A binder for the small ribosomal subunit protein bS6 from Chloroflexota faced a mixed surface at this site. Its β-strands displayed aliphatic and aromatic side chains among charged ones, so the problem was to cover greasy patches without leaving polar groups short of partners. Every structure and binding verdict here came from computation, and none from experiment.

The target sequence was: MHNYELVYILQADLDEATLAATVDSIETLIKNSKGEIVKVDRWGKRHLAYPIRKMNEGYYVFISLQLNPNEVANIKRSLGYNEQVLRYLVVRVD

The starting nanobody was: DVQLVESGGGLVQPGGSLRLSCAASGFTFSDYAMGWFRQAPGKEREFIGAISSSGGRTYYAVSEKGRFTISRDNSKNTLYLQMNSLRPEDTAVYYCAAGPDIRDLLYESDDIYWGQGTLVTVSS

Co-folded model of the target and the binder:
Amino acid sequence: MHNYELVYILQADLDEATLAATVDSIETLIKNSKGEIVKVDRWGKRHLAYPIRKMNEGYYVFISLQLNPNEVANIKRSLGYNEQVLRYLVVRVD
Amino acid sequence: DVQLVESGGGLVQPGGSLRLSCAASGFTFSDYAMGWFRQAPGKEREFIGAISSSGGRTYYAVSEKGRFTISRDNSKNTLYLQMNSLRPEDTAVYYCAAGPDIRDLLYESDDIYWGQGTLVTVSS
Repeated sequence: MHNYELVYILQADLDEATLAATVDSIETLIKNSKGEIVKVDRWGKRHLAYPIRKMNEGYYVFISLQLNPNEVANIKRSLGYNEQVLRYLVVRVD
Repeated sequence: DVQLVESGGGLVQPGGSLRLSCAASGFTFSDYAMGWFRQAPGKEREFIGAISSSGGRTYYAVSEKGRFTISRDNSKNTLYLQMNSLRPEDTAVYYCAAGPDIRDLLYESDDIYWGQGTLVTVSS
């Protein structure tokens, strides 16, 4: 088990129900991968450093988690298939 | 005035090593998290790693599989990036960045200060 930070950016124009469902699905993905969520911080809508899909804003979520390194590829893959996710970054914490 | 000045870039052969430095001035260095980013021609800027203000915690993009080591010397107001086993795909402009917190670096907030970059070229 290693410590990770996950940053993901959702489309800013999601309705509240879709936003909540997406956040829940990503947390469920982590738990199903036997990960432990330490903290979830919703930073909310922020201006993007550069446009993604012609959007200038995104909804930012940070998760501090513990995860087996063998599961990182699966987490990344699942995030990449999520159409609501504009961008993600997985960071190992030492 | 805040300044971040990268140095140590240049031409290196594949398999080689390079140590980048970032000299900081104009702010209290020990109060800031520091990070390294890079941008290859035609690509988006890519997070490499970051280090907490005290140096007690380091963060690396998972794609950086142990070839790079970030460190800082708060007595010299300097951030370092040791790059080993360099490959042609590591060719990029490398940027030093300073943020009030690690998370500012992770999402590239408006509160980040950026250096002007140093070019690293790894020729095959």

Residues were numbered sequentially along each chain, not by an antibody scheme. In the starting model, binder T58, Y60 and V62 made backbone hydrogen bonds to target D94, R92 and V90, respectively. Binder F47 and Y59 covered nearby hydrophobic residues, and binder E44 met target Y50 and R87. From CDR3, R103, L106 and Y107 gathered around target F62.

The first candidate combined L106->Y and I112->V, both in CDR3, and was predicted to be a better binder than the start. Binder L106 had rested on target V7 and F62. The tyrosine kept those contacts, extended to target E5, L89 and V91, and hydrogen-bonded to E5. Elsewhere, binder Y59 lost contact with target E5, and binder Y107 with target F62. Position 112 had no steady contact before or after, so the tyrosine, a broad ring with a polar tip, was the likelier cause, although neither mutation was tested alone. Both entered the working design.

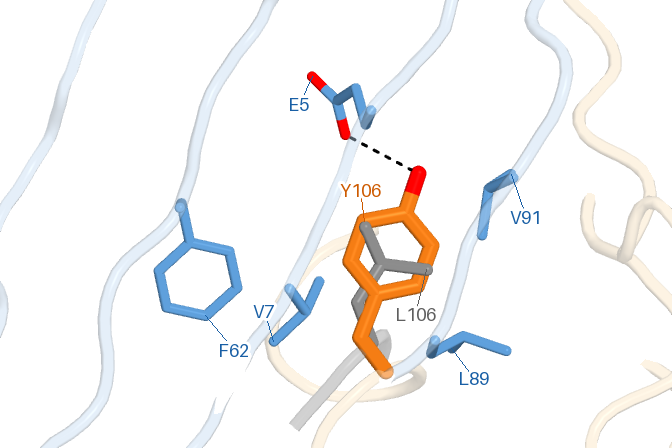
Binder L106->Y is shown with the old side chain in gray, the new one in orange, and target E5, V7, F62, L89 and V91 in blue. Only one of the repeated predictions is pictured each time, with dashes for its possible hydrogen bonds; the description keeps to bonds found in a majority of the models.

The D110->E candidate, also altered in CDR3, was modelled to bind about as strongly as the working design. Neither acid held a steady contact with the target, so moving the same charge out by a methylene group presumably changed little. D110 stayed.

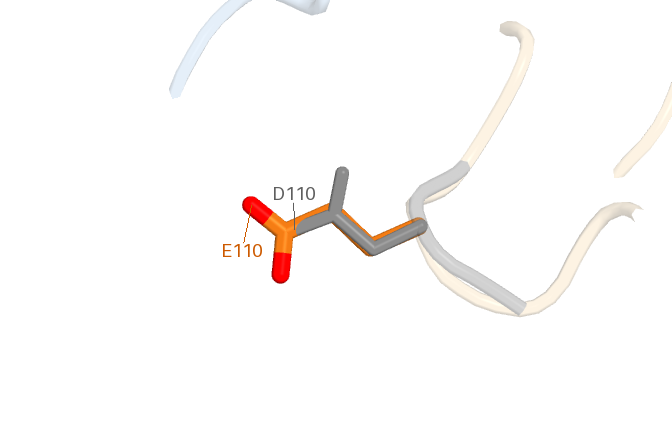
Binder D110->E is shown, with no target residue near enough to draw.

For T58->I in CDR2, predicted affinity was lower. The hydrogen bond to target D94 survived, being made by the backbone, and binder E108 even gained a salt bridge to target R87. The mutation traded a small polar side chain for a larger greasy one, but the contacts did not explain the decline. The working design kept T58.

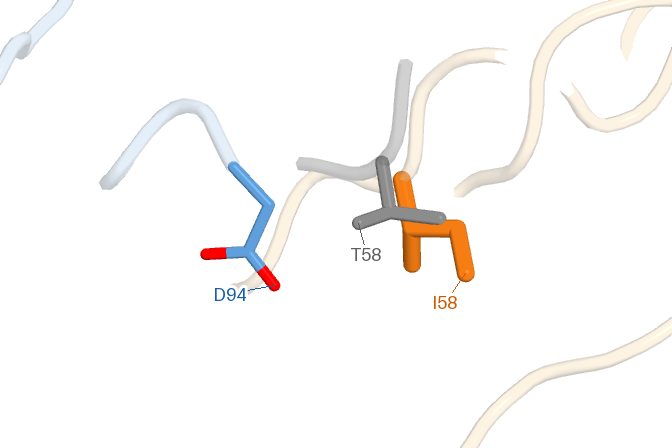
Binder T58->I is shown beside target D94.

With T28->N in CDR1, predicted binding held. This swapped one small polar residue for another at a position that never steadily engaged the target, and it was not carried forward.

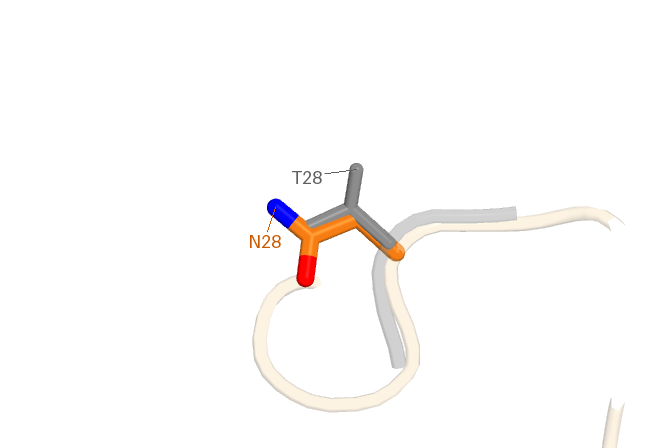
Binder T28->N is shown, with no target residue within drawing range.

Modelled with the target, the CDR2 candidate R57->T seemed a stronger binder. The arginine had lain against target V93, whereas the shorter threonine only grazed V93 and D94. Binder R103 also came near target K39, a like charge. Neither change offered an obvious reason for the improvement, but T57 joined the working design.

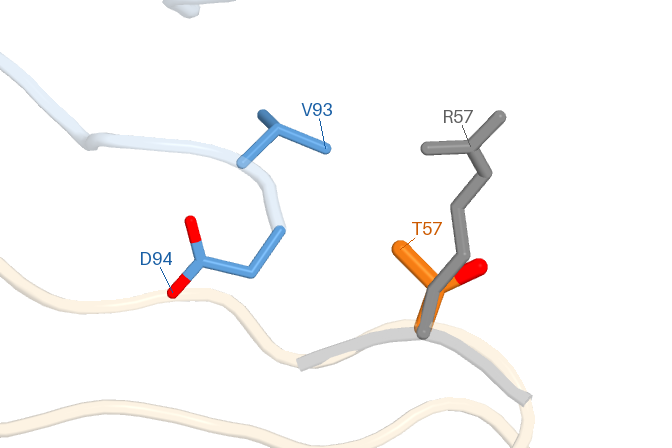
Binder R57->T is shown with target V93 and D94.

Relative to that design, Y59->R in CDR2 was predicted to bind far worse. The arginine touched target V91 and V93, just as the tyrosine had. Having the same neighbours does not guarantee the same fit, however, and a flexible, charged chain was probably a poor substitute for a broad ring over these valines. Y59 was retained.

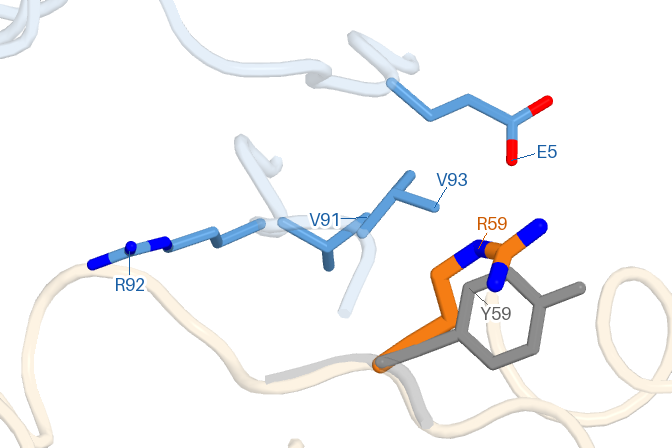
Binder Y59->R is shown with target E5, V91, R92 and V93.

The Y59->H candidate was computed to be a much worse binder than the working design. Histidine also stayed on target V91 and V93. Binder R103 gained a salt bridge to target E5 and left K39, while binder Y107 picked up target V7 and I9. These apparent gains did not rescue the candidate, which suggested that a smaller, more polar ring could not cover the valines as tyrosine did. It was set aside.

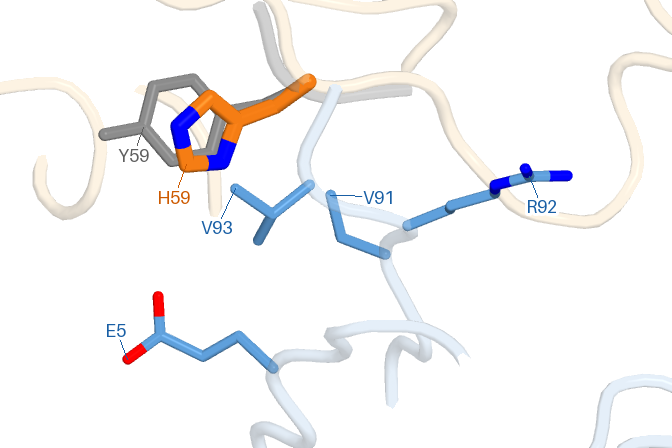
Binder Y59->H is shown among target E5, V91, R92 and V93.

The CDR3 candidate E108->Q was expected to bind about as strongly as the working design. The glutamate had only brushed target A49, Y50 and R87, and the neutral glutamine brushed A49 alone. With such marginal contact, the charge apparently contributed little. E108 remained.

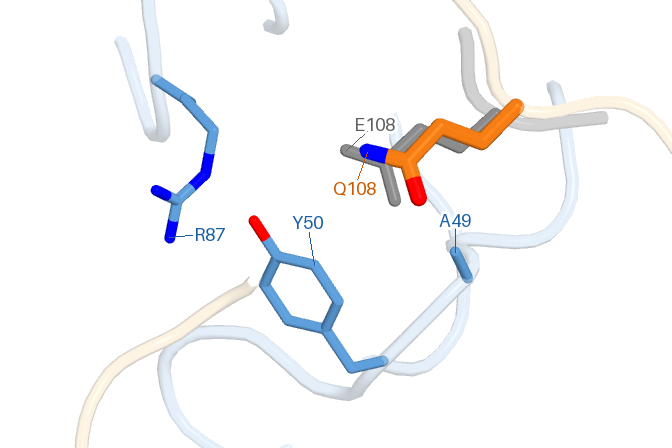
Binder E108->Q is shown near target A49, Y50 and R87.

For T57->M in CDR2 together with R103->M in CDR3, predicted affinity was far lower. The model could not place this nanobody reliably, so its new contacts were unknown. Beforehand, binder T57 had only skimmed the target, while R103 had formed a salt bridge with target D41 and leaned on W43 and F62. Methionine cannot make that ion pair, a plausible cause of the loss, but the two mutations could not be judged separately. Neither was kept.

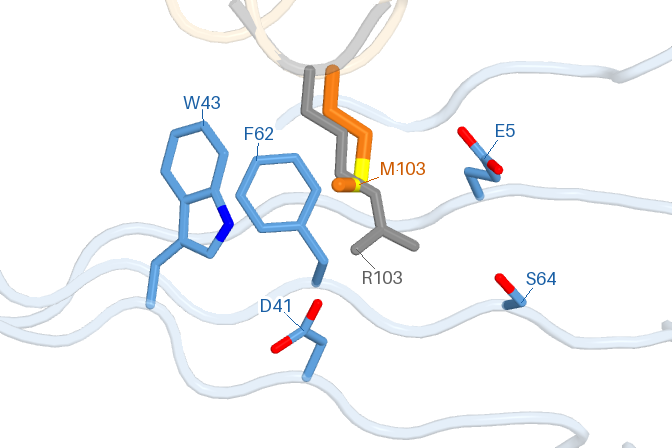
Binder R103->M is shown laid onto the earlier design's pose, with target E5, D41, W43, F62 and S64.

With Y107->I in CDR3, predicted binding improved. The tyrosine had contacted target W43 and Y60, and isoleucine kept both while adding target F62. Binder R103 was also no longer near the like charge of target K39. A compact, branched hydrocarbon may have nestled among the target's aromatic rings more easily than another ring could. I107 entered the working design.

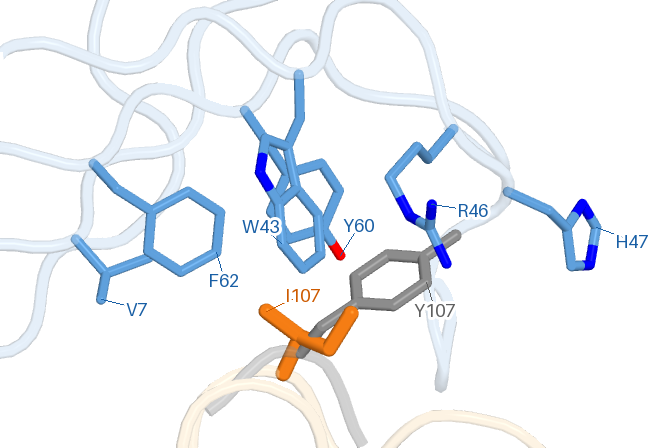
Binder Y107->I is shown with target V7, W43, R46, H47, Y60 and F62.

Modelled on this new background, E108->Q seemed no different as a binder. By now the glutamate formed a salt bridge with target R87, which glutamine gave up for glancing contact with target A49 and Y50. Such a bridge can be worth little overall, because each charge sheds favorable interactions with water to form it, and that may have applied here. The working design was unchanged.

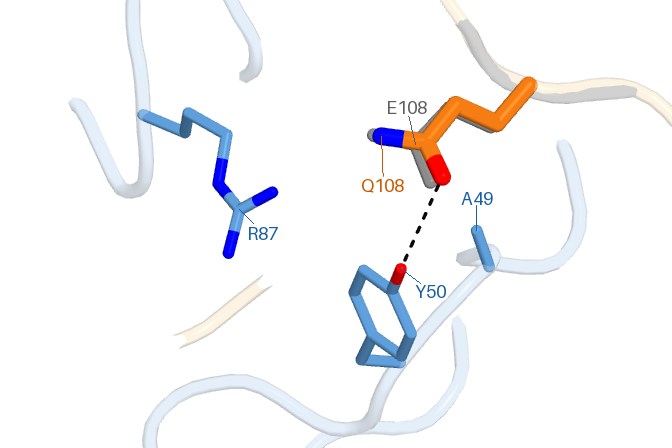
Binder E108->Q is shown alongside target A49, Y50 and R87.

Relative to the working design, the candidate pairing Y59->Q in CDR2 with Y106->W in CDR3 was predicted to bind far worse. Glutamine still met target V91 and V93, though without a ring to lay over them. Tryptophan stayed against target E5, F62 and L89 but lost V7, V91 and the hydrogen bond to E5. Binder Y60 gained contact with target D94, and binder E44 came away from target Y50. Either mutation could have contributed, and both were dropped.

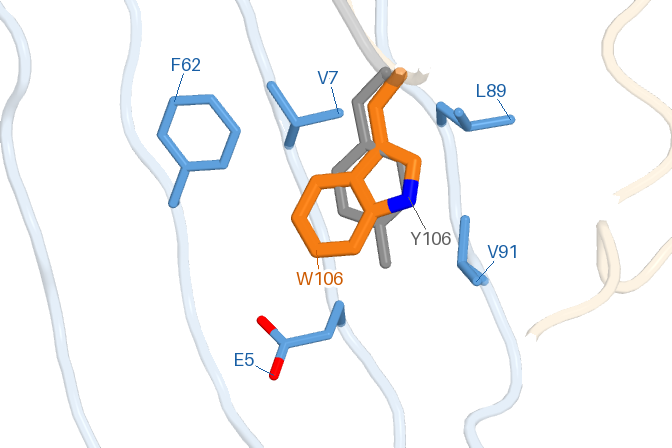
Binder Y106->W is shown with target E5, V7, F62, L89 and V91.

The T57->R candidate, which restored the original CDR2 residue, was computed to be about as good a binder as the working design. Arginine again settled against target V93, while binder E44 lost its contact with target Y50. Threonine's earlier advantage was thus not evident once I107 was present, so the preference at position 57 may have depended on the rest of the design. T57 stayed.

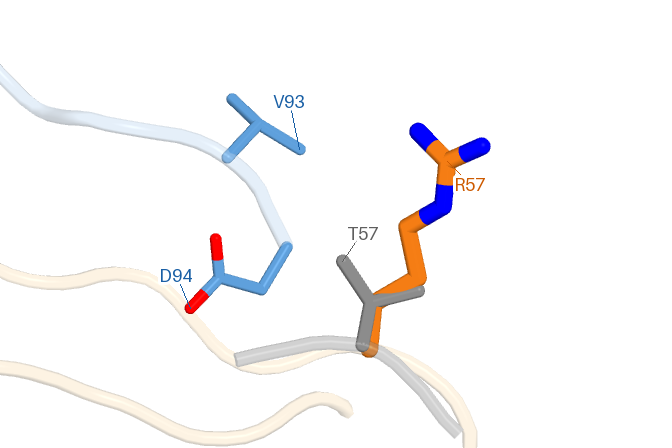
Binder T57->R is shown beside target V93 and D94.

The candidate with both T57->R and Y59->I in CDR2 was predicted to bind much less strongly. Arginine scarcely reached target V93, and isoleucine took over the contacts with V91 and V93. Binder T58 lost its backbone hydrogen bond to target D94, although binder R103 gained a salt bridge to target E5. Because T57->R alone had made little difference, Y59->I was the likelier cause, suggesting that hydrophobicity without tyrosine's shape was insufficient. The pair was not adopted.

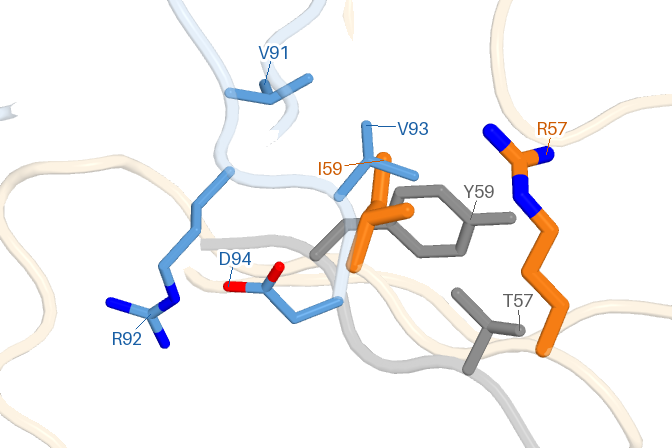
Binder Y59->I and T57->R are shown with target V91, R92, V93 and D94.

For Y106->W alone, predicted affinity was lower than that of the working design. Tryptophan contacted target E5, F62, L89 and V91 but lost V7 and the hydrogen bond to E5. Again, binder Y60 gained target D94 and binder E44 lost target Y50. The bulkier ring apparently could not reproduce tyrosine's fit or the placement of its hydroxyl, and Y106 stayed. The decline was smaller than with Y59->Q included, implying that the glutamine had carried a cost of its own.

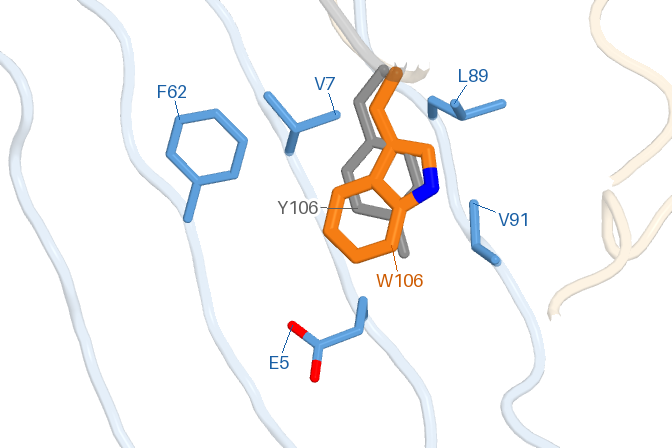
Binder Y106->W is shown amid target E5, V7, F62, L89 and V91.

With T58->V in CDR2 and R103->K in CDR3, predicted binding held. Valine preserved the backbone hydrogen bond to target D94, which binder Y60 now also touched. Lysine, like arginine a positive charge on a long stalk, kept the salt bridge to target D41 and the contacts with W43 and F62. Valine is closer to threonine in size than isoleucine is, which may explain its tolerance, although opposing effects of the two mutations could not be excluded. Neither was carried forward.

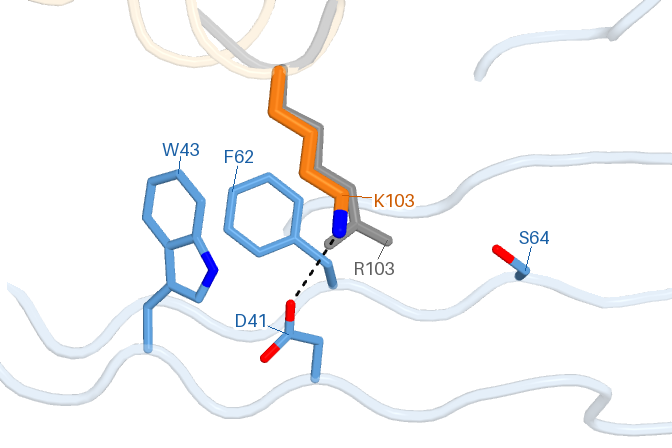
Binder R103->K is shown with target D41, W43, F62 and S64.

The best design overall was the one completed by Y107->I, which also carried R57->T, L106->Y and I112->V. It was predicted to bind far better than the starting nanobody, and its interface was modelled with confidence.

Its sequence was: DVQLVESGGGLVQPGGSLRLSCAASGFTFSDYAMGWFRQAPGKEREFIGAISSSGGTTYYAVSEKGRFTISRDNSKNTLYLQMNSLRPEDTAVYYCAAGPDIRDLYIESDDVYWGQGTLVTVSS

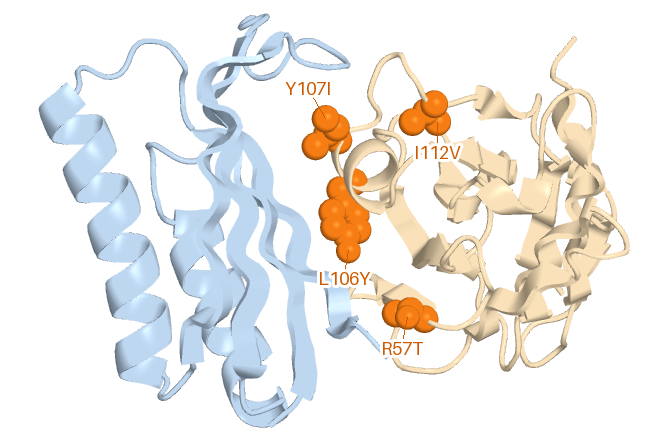
The whole final complex is shown with the target in pale blue, the binder in pale orange, and the side chains that differ from the start as orange spheres.

Taken together, the predictions favored a binder that paired its backbone with the target's last strand and covered the adjoining surface with closely fitting side chains. Binder T58, Y60 and V62 supplied the pairing. In the framework, V62 also sat among target Y4, V72, K76, V90 and V91, F47 covered target L89 and V91, and E44 met target Y50, but these side chains were never varied.

Among the binder positions explored, the predictions favored tyrosine at 59 over target V91 and V93, and tyrosine at 106 to span the hydrophobic patch and hydrogen-bond to target E5. They preferred isoleucine to tyrosine at 107, against target W43, Y60 and F62, and were consistent with a long, positive side chain at 103 facing target D41. The mutations tried at binder 28, 108 and 110 mattered little, and the preference at 57 was inconsistent. The changes to avoid were tryptophan at 106, isoleucine at 58, the paired methionines at 57 and 103, and replacement of Y59, which came with a large predicted loss in every candidate that included it.